Student: A glutamate sits on the helical face of our target, a prophage protein from Enterobacteriaceae. How does the starting antibody Fv meet it and its neighbours?

The target sequence is: MTVNKPMTGEQLDELMTIAVNMQRDSEKVSDRPAAMFAYAVQVAVLELRNLRTNVAAQVADTTSLKHAQA

The starting design is: VH: EVQLVESGGGLVQPGGSLRLSCAASGFTFSSHFMHWVRQAPGKGLEWVSAISGTFGVIYYADSVKGRFTISRDNSKNTLYLQMNSLRAEDTAVYYCARFPILKPEPSPEDYVWGQGTLVTVSS VL: DIQMTQSPSSLSASVGDRVTITCQASQDISSYLNWYQQKPGKAPKLLIYDATSLATGVPSRFSGSGSGTDFTFTISSLQPEDIATYYCQQAKLVPVTFGQGTKVEIK

This is the structural model for those sequences.
């Protein structure tokens, strides 16, 4: 079993859903540390998605340039 | 073929218990939110409970908290609903469903419903 | 919690009529809204997902529009097989909630 398998897009979607609901529930009971943690998770997931999107776009641009030059 | 098949419904007295099962096939069960949704006779749809795939986070409707327990066994591709302290208002058809929550760009294949199993709570 | 208010609760129309059903969320749900058709004794069937997207195999006379809090479901030309109850569902926050349903009948 690999130790380093990256999270899938579906797993990131699940994590985002959990974090959004945790923040809302924590705010209802004035648990600010939990709410801040849940918000930090949302920020981290969004940054990871943006990073993955930028890498995919760079790969696509490189492939198109190679195809056009051939 | 993607399928959800519920079982375990029946007639039970108030205060009794019943365990529903939902057999899943045709998809990677372990990575999806799974839901129980019920419908009382002649009434609308009411969401009951959900469990997430990877992290196993559980949610309940207020009407069932403390009485119902959702669980899943990923090795058997099966979702469960343990219903305790049953009341007349729990009488409904219980559906097993797969659908996403807060998913950007979902697809129509994300949505699957079982046929339902009838639970009747009556003296 | 997010309440979904669906209108009307029932309607009666002739074959070929345009039918419109509305759904209002008590807070912003972006596009996280689905529309289901349900016939007696059957499970709900997905017609529209993500507010506006038509599910696989669903006839093009069905459509959805809106975002935020106000959503509309339309049958452009009512057919006899469209007799059913229709539900909206928000899937942004837990608890997941449905509108109370709209029963559609033929005159």

Tutor: All structures here, and all verdicts on binding, are computed rather than measured. Numbering is sequential along each chain, and antibody residues are marked VH or VL.

That glutamate is target E14. In CDR-H2, VH S52 and T54 hydrogen-bond to it, and VH G53, T54 and F55 make backbone hydrogen bonds with it. VH F55 also rests against target M7, E14 and I18, and VH V57 against I18. Farther along, VH F33, I101 and L102 gather around target T17, VH Y59 and VL V94 meet target N21, and VL D1 forms a salt bridge with target K28.

Student: What does VH T54S do in CDR-H2?

Tutor: It ranks about the same, so the starting design remains the incumbent. Serine keeps the backbone hydrogen bond to target E14 but loses threonine's other bond to it and the packing on target Q11. The pose shifts, VH S52 lets go of E14, and VH F55 loses its backbone bond there. The contacts don't explain why this costs so little.

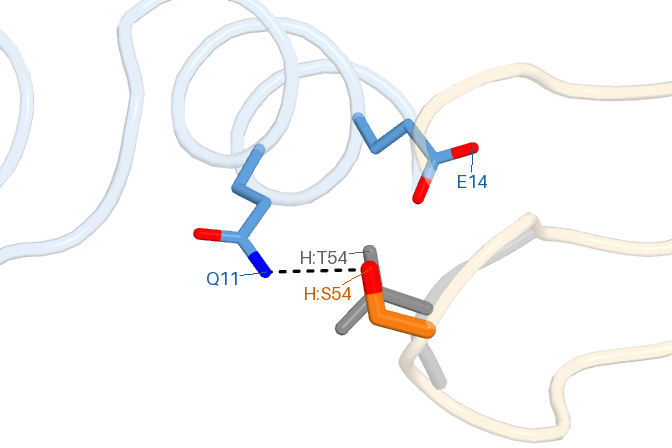
VH T54S beside target Q11 and E14, with the old side chain gray, the new one orange and target residues blue. In every panel, a dashed line is a polar contact in that particular model; only those that persist from model to model count as bonds in the text.

Student: And VH G56I, in the same loop?

Tutor: That variant ranks worse. Glycine only grazes target E14, and with isoleucine the antibody cannot be placed reliably. The loop may need glycine's small size or backbone freedom.

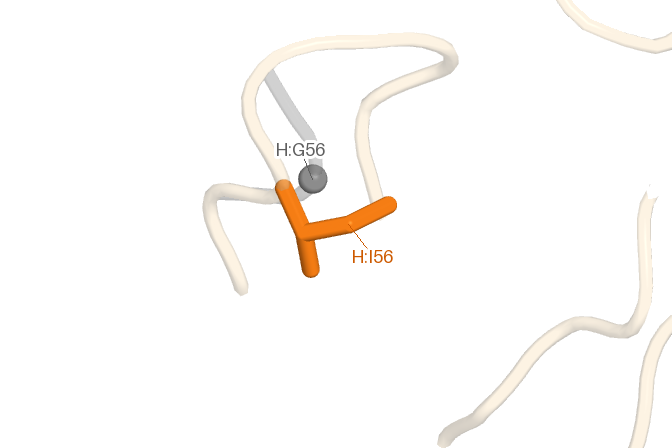
VH G56I overlaid on the earlier design's pose, with no target residue close enough to draw.

Student: What about VH F55R/G56N with VL L93Y in CDR-L3?

Tutor: The predicted effect is strongly negative. Arginine replaces the ring lying against target M7, E14 and I18, the glycine goes again, and tyrosine replaces a leucine that brushes target V20, N21 and R24. No dependable pose emerges. Putting a charge against methionine and isoleucine is a plausible cost, but the edits cannot be separated.

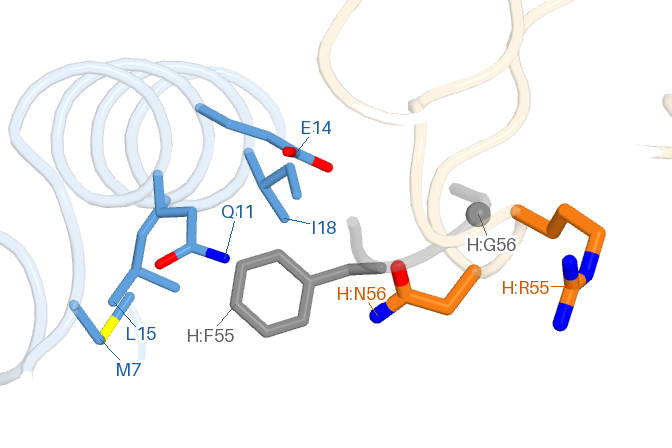
VH F55R/G56N overlaid on the earlier design's pose, with target M7, Q11, E14, L15 and I18.

Student: How does VH T54S/I101V with VL V94F fare, across CDR-H2, H3 and L3?

Tutor: The modelled interface improves, and this becomes the incumbent. VH V101 keeps isoleucine's packing and backbone hydrogen bond with target T17. VL F94 keeps valine's backbone bonds to target N21 and R24 and its packing on N21. As the pose shifts, VH S54 only skims target Q11 and E14, VH S52 leaves E14, and VH F55 loses its backbone bond there. These contacts offer no clear reason for the gain, and no single edit can claim it.

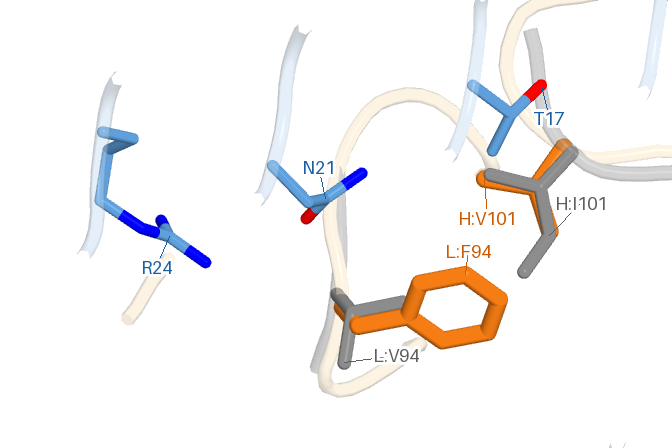
VL V94F and VH I101V with target T17, N21 and R24.

Student: Suppose that phenylalanine becomes leucine, VL F94L?

Tutor: The modelled interaction gets weaker. Phenylalanine engages target N21 and R24, whereas leucine holds no lasting contact. Perhaps a flat ring seats this loop against the helix better than a branched side chain.

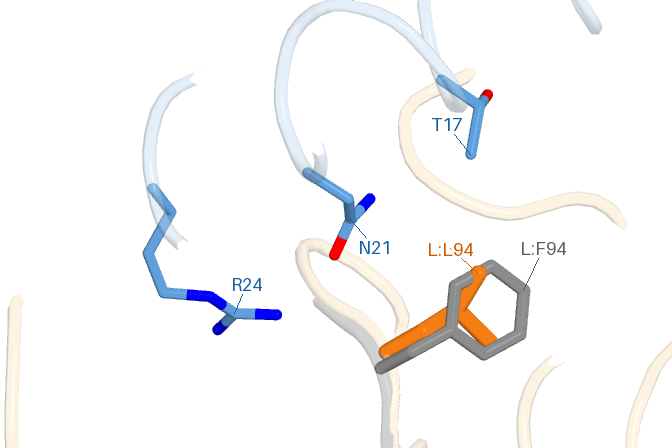
VL F94L with target T17, N21 and R24.

Student: What comes of VH S54L/V57G with VL L93I?

Tutor: It is far inferior by the score, and its pose is uncertain. VH S54 and VL L93 touch the target only lightly in the incumbent, while VH V57 leans on target I18. Glycine would remove that hydrophobic support, and leucine would bring a greasy group near polar target Q11 and E14. Any of the edits could contribute.

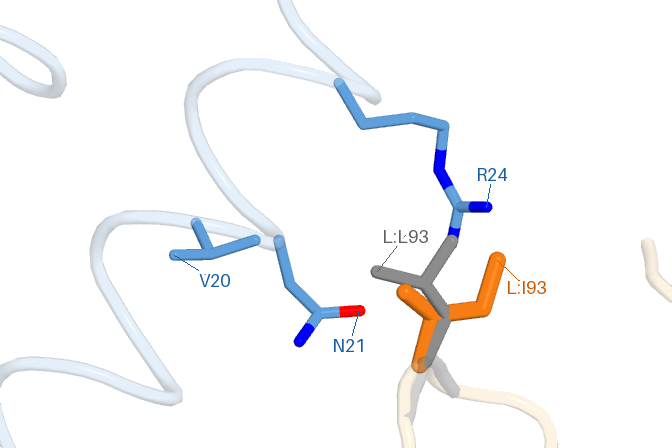
VL L93I overlaid on the earlier design's pose, with target V20, N21 and R24.

Student: And VH S54T/V101I/S107N, two reversions plus a new CDR-H3 edit?

Tutor: It ranks far worse, with no trustworthy placement. In the incumbent, VH S54 skims target Q11 and E14, VH V101 holds target T17, and VH S107 has no stable contact. Both restored residues engage the target in the starting design, so they may suit VL F94 poorly, or asparagine may disturb the loop. The contacts cannot decide.

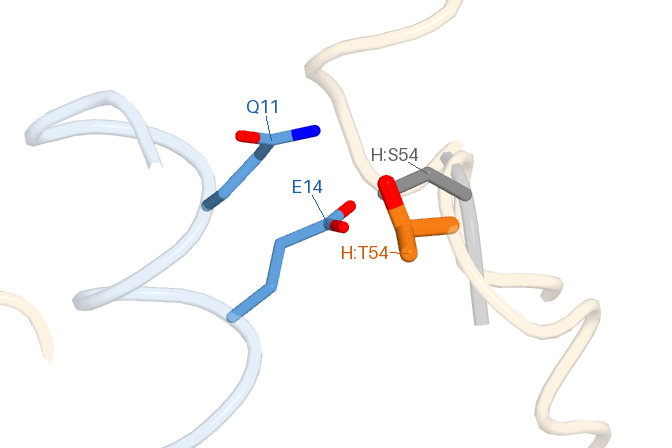
VH S54T overlaid on the earlier design's pose, with target Q11 and E14.

Student: What happens with VH H32I/Y59V, in CDR-H1 and H2?

Tutor: The predicted effect is negative. The histidine lies at the fringe of target E10 and E14, and the tyrosine rests on target N21. The variant has no reliable pose, but both edits put aliphatic groups near polar residues, which may be a poor match.

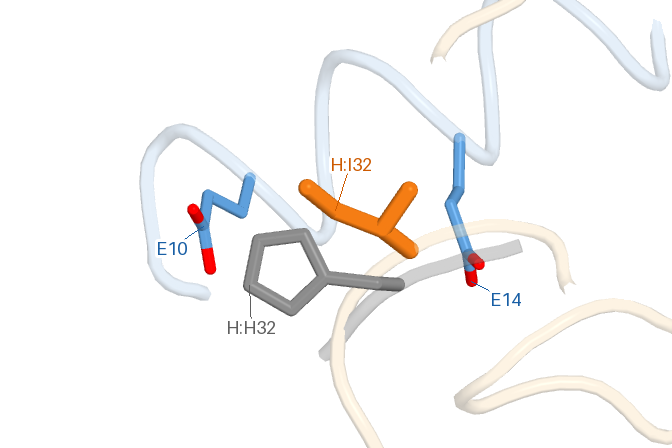
VH H32I with target E10 and E14.

Student: How about VH S31K, in CDR-H1?

Tutor: It ranks better and takes over as incumbent. Serine hardly reaches target E10 and E14, whereas lysine packs against E10. The pose shifts, and VH S54 gains a backbone hydrogen bond to E14. A long, positive side chain plausibly suits this acidic patch, although no salt bridge appears for it.

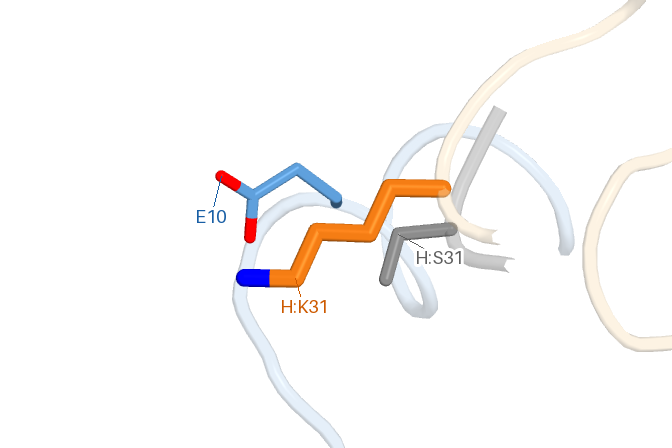
VH S31K with target E10.

Student: What does VH Y59S do on its own?

Tutor: The modelled interface deteriorates sharply. Tyrosine's packing on target N21 disappears, and serine finds no steady partner. VL F94 picks up contact with target T17, evidently too little to compensate. A hydroxyl on a short side chain seems no substitute for tyrosine.

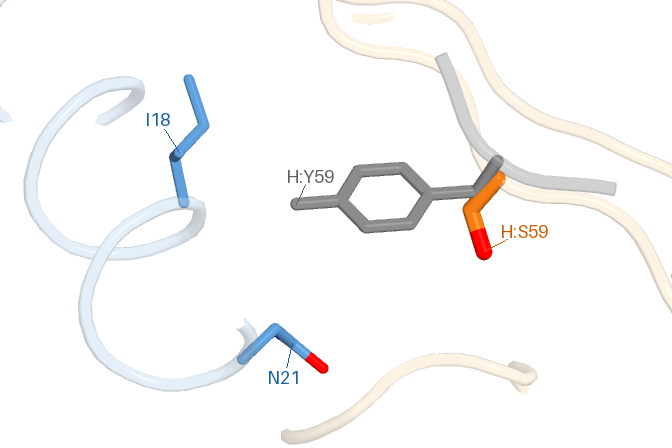
VH Y59S with target I18 and N21.

Student: And a larger side chain there, VH Y59L?

Tutor: This too ranks far worse. The tyrosine against target N21 is gone, and the complex has no convincing pose. Since neither serine nor leucine serves, I infer that the aromatic ring's shape or reach matters.

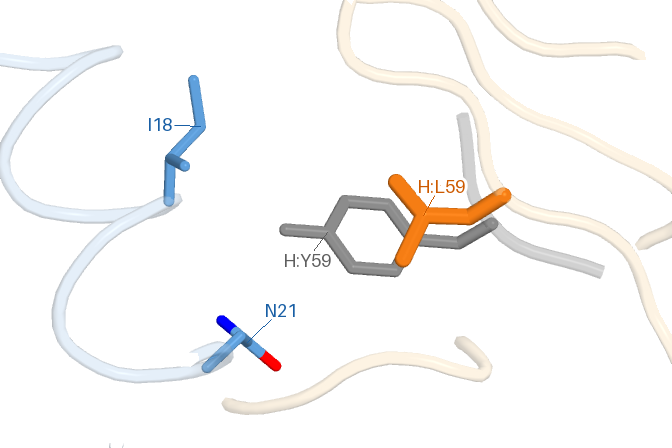
VH Y59L with target I18 and N21.

Student: What does VL F94L do now that VH K31 is present?

Tutor: It is again inferior by the score. This time leucine keeps the backbone bonds to target N21 and R24 and the packing on N21. Lost contacts therefore cannot explain both results, though a better fit of the broad ring might.

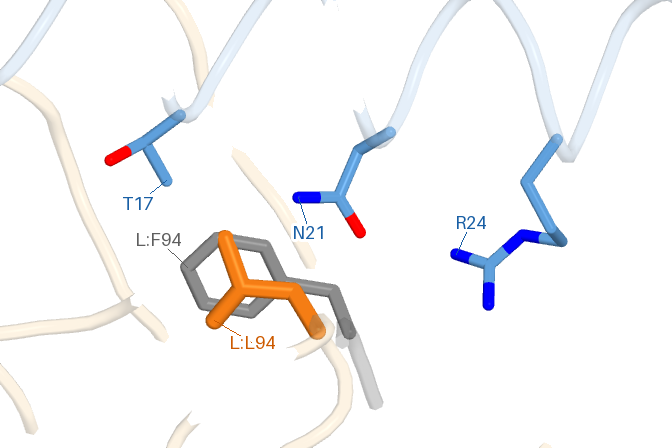
VL F94L in the VH K31 background, with target T17, N21 and R24.

Student: What about swapping isomers in CDR-H3, VH L102I?

Tutor: The modelled interaction gets stronger, giving a new incumbent. Leucine by now lies against target M16 and V20, while isoleucine lies against T17 and V20. VL K92 also gains a backbone hydrogen bond to target N21, and VL F94 gains packing on T17. Branching nearer the backbone may let both chains settle more snugly on the helix.

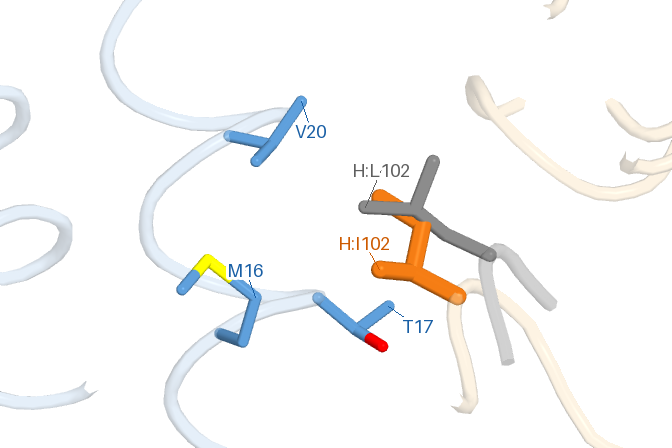
VH L102I with target M16, T17 and V20.

Student: And VH G53Q, back in CDR-H2?

Tutor: It ranks worse. Glutamine keeps the backbone bond to target E14 and adds packing, while VH S52 and S54 gain hydrogen bonds there. However, VH F33 loses its backbone bond to E14, and VH F55 comes off target Q11. A side chain here may crowd the loop, so added contacts need not mean a better design.

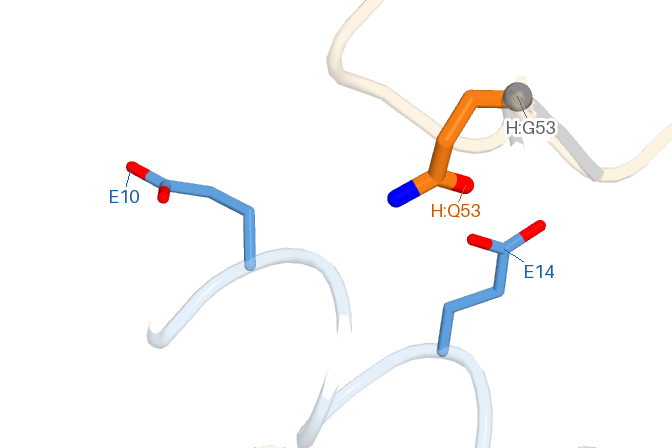
VH G53Q with target E10 and E14.

Student: How does VH F33W/K103T fare, in CDR-H1 and H3?

Tutor: The predicted effect is about neutral, so the incumbent stays. Tryptophan covers target E14, T17 and I18 as phenylalanine does, but without the backbone bond to E14. Threonine keeps lysine's packing on target D13 and adds a hydrogen bond. VH S52 and F55 gain bonds to E14 while VH G53 loses its own, and VH F55 leaves target Q11 and L15. Gains and losses may cancel.

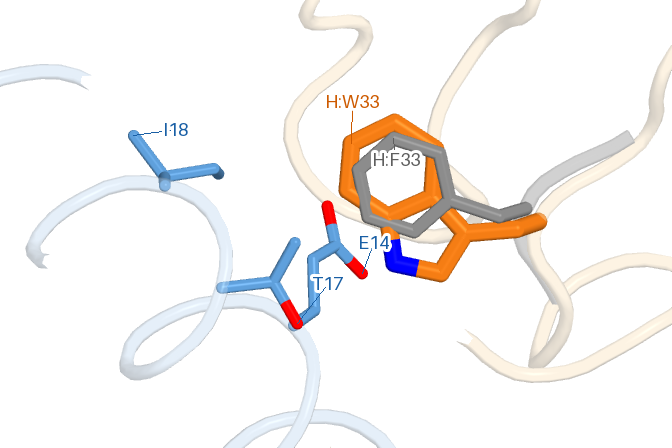
VH F33W with target E14, T17 and I18.

Student: And VH F29V/P104Q, in those same loops?

Tutor: This variant is superior by the score and becomes the incumbent. Proline scarcely meets target D13, whereas glutamine makes a backbone hydrogen bond with it, and both hydrogen-bonds to and packs against target R49. VH position 29 has no steady contact either way. VH S52 and F55 regain bonds to target E14, while VH F33 loses its bond there, VH K31 leaves target E10, and VH F55 leaves target Q11. Glutamine's polar reach is an attractive explanation, but no variant isolates it.

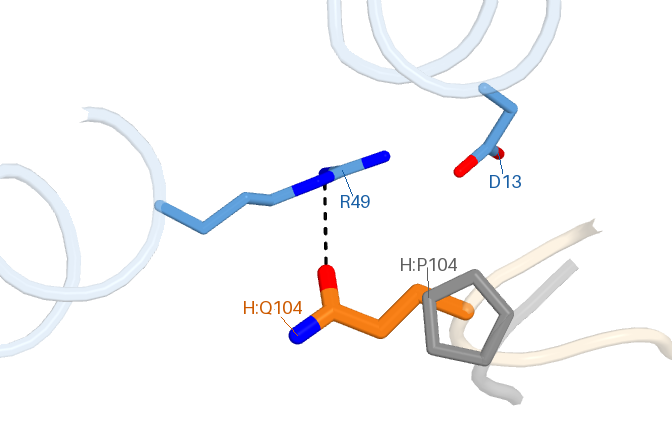
VH P104Q with target D13 and R49.

Student: What does VH S54H do in CDR-H2?

Tutor: The ranking is essentially unchanged, and serine stays. Histidine reproduces its hydrogen bond and packing with target Q11 and its backbone bond to target E14. A close approach of like charges, VH D110 and target E10, disappears without evident benefit.

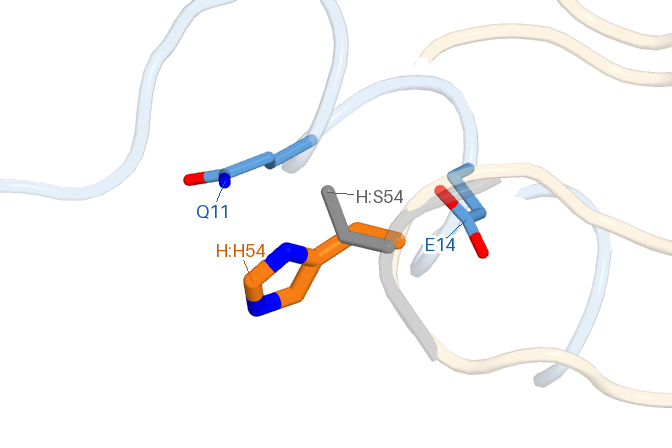
VH S54H with target Q11 and E14.

Student: Which design is best overall?

Tutor: The one carrying VH F29V/S31K/T54S/I101V/L102I/P104Q and VL V94F. It ranks far better than the start, and its interface is predicted with confidence.

Its sequence is: VH: EVQLVESGGGLVQPGGSLRLSCAASGFTVSKHFMHWVRQAPGKGLEWVSAISGSFGVIYYADSVKGRFTISRDNSKNTLYLQMNSLRAEDTAVYYCARFPVIKQEPSPEDYVWGQGTLVTVSS VL: DIQMTQSPSSLSASVGDRVTITCQASQDISSYLNWYQQKPGKAPKLLIYDATSLATGVPSRFSGSGSGTDFTFTISSLQPEDIATYYCQQAKLFPVTFGQGTKVEIK

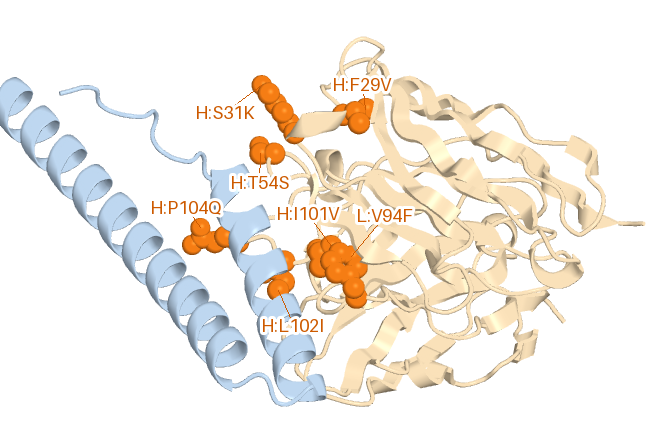
The whole final complex, with the target pale blue, the binder pale orange and side chains that differ from the start as orange spheres.

Student: So what does this target want from a binder?

Tutor: The predictions favor a compact loop, VH S52 through F55, hydrogen-bonding to target E14, with hydrophobic VH F55 and V57 covering target I18. VH position 54 accepts serine, threonine or histidine. Around target T17 and V20 they favor close packing, with isoleucine at VH 102 beside VH V101 and an aromatic at VH 33. Aromatics are also preferred at VL 94, by target N21 and R24, and at VH 59, although that tyrosine is not among the final contacts.

At the charged edges, the best model pairs VH K103 with target E10, VH Q104 with target D13 and R49, and VL D1 with target K28. Lysine is favored at VH 31, though its contact does not persist. The predictions argue against replacing the glycines at VH 53 and 56 with bulky residues, or trading the rings at VH 59 and VL 94 for smaller side chains. Less certainly, since those edits come in combinations, they discourage stripping the hydrophobic cover from target I18.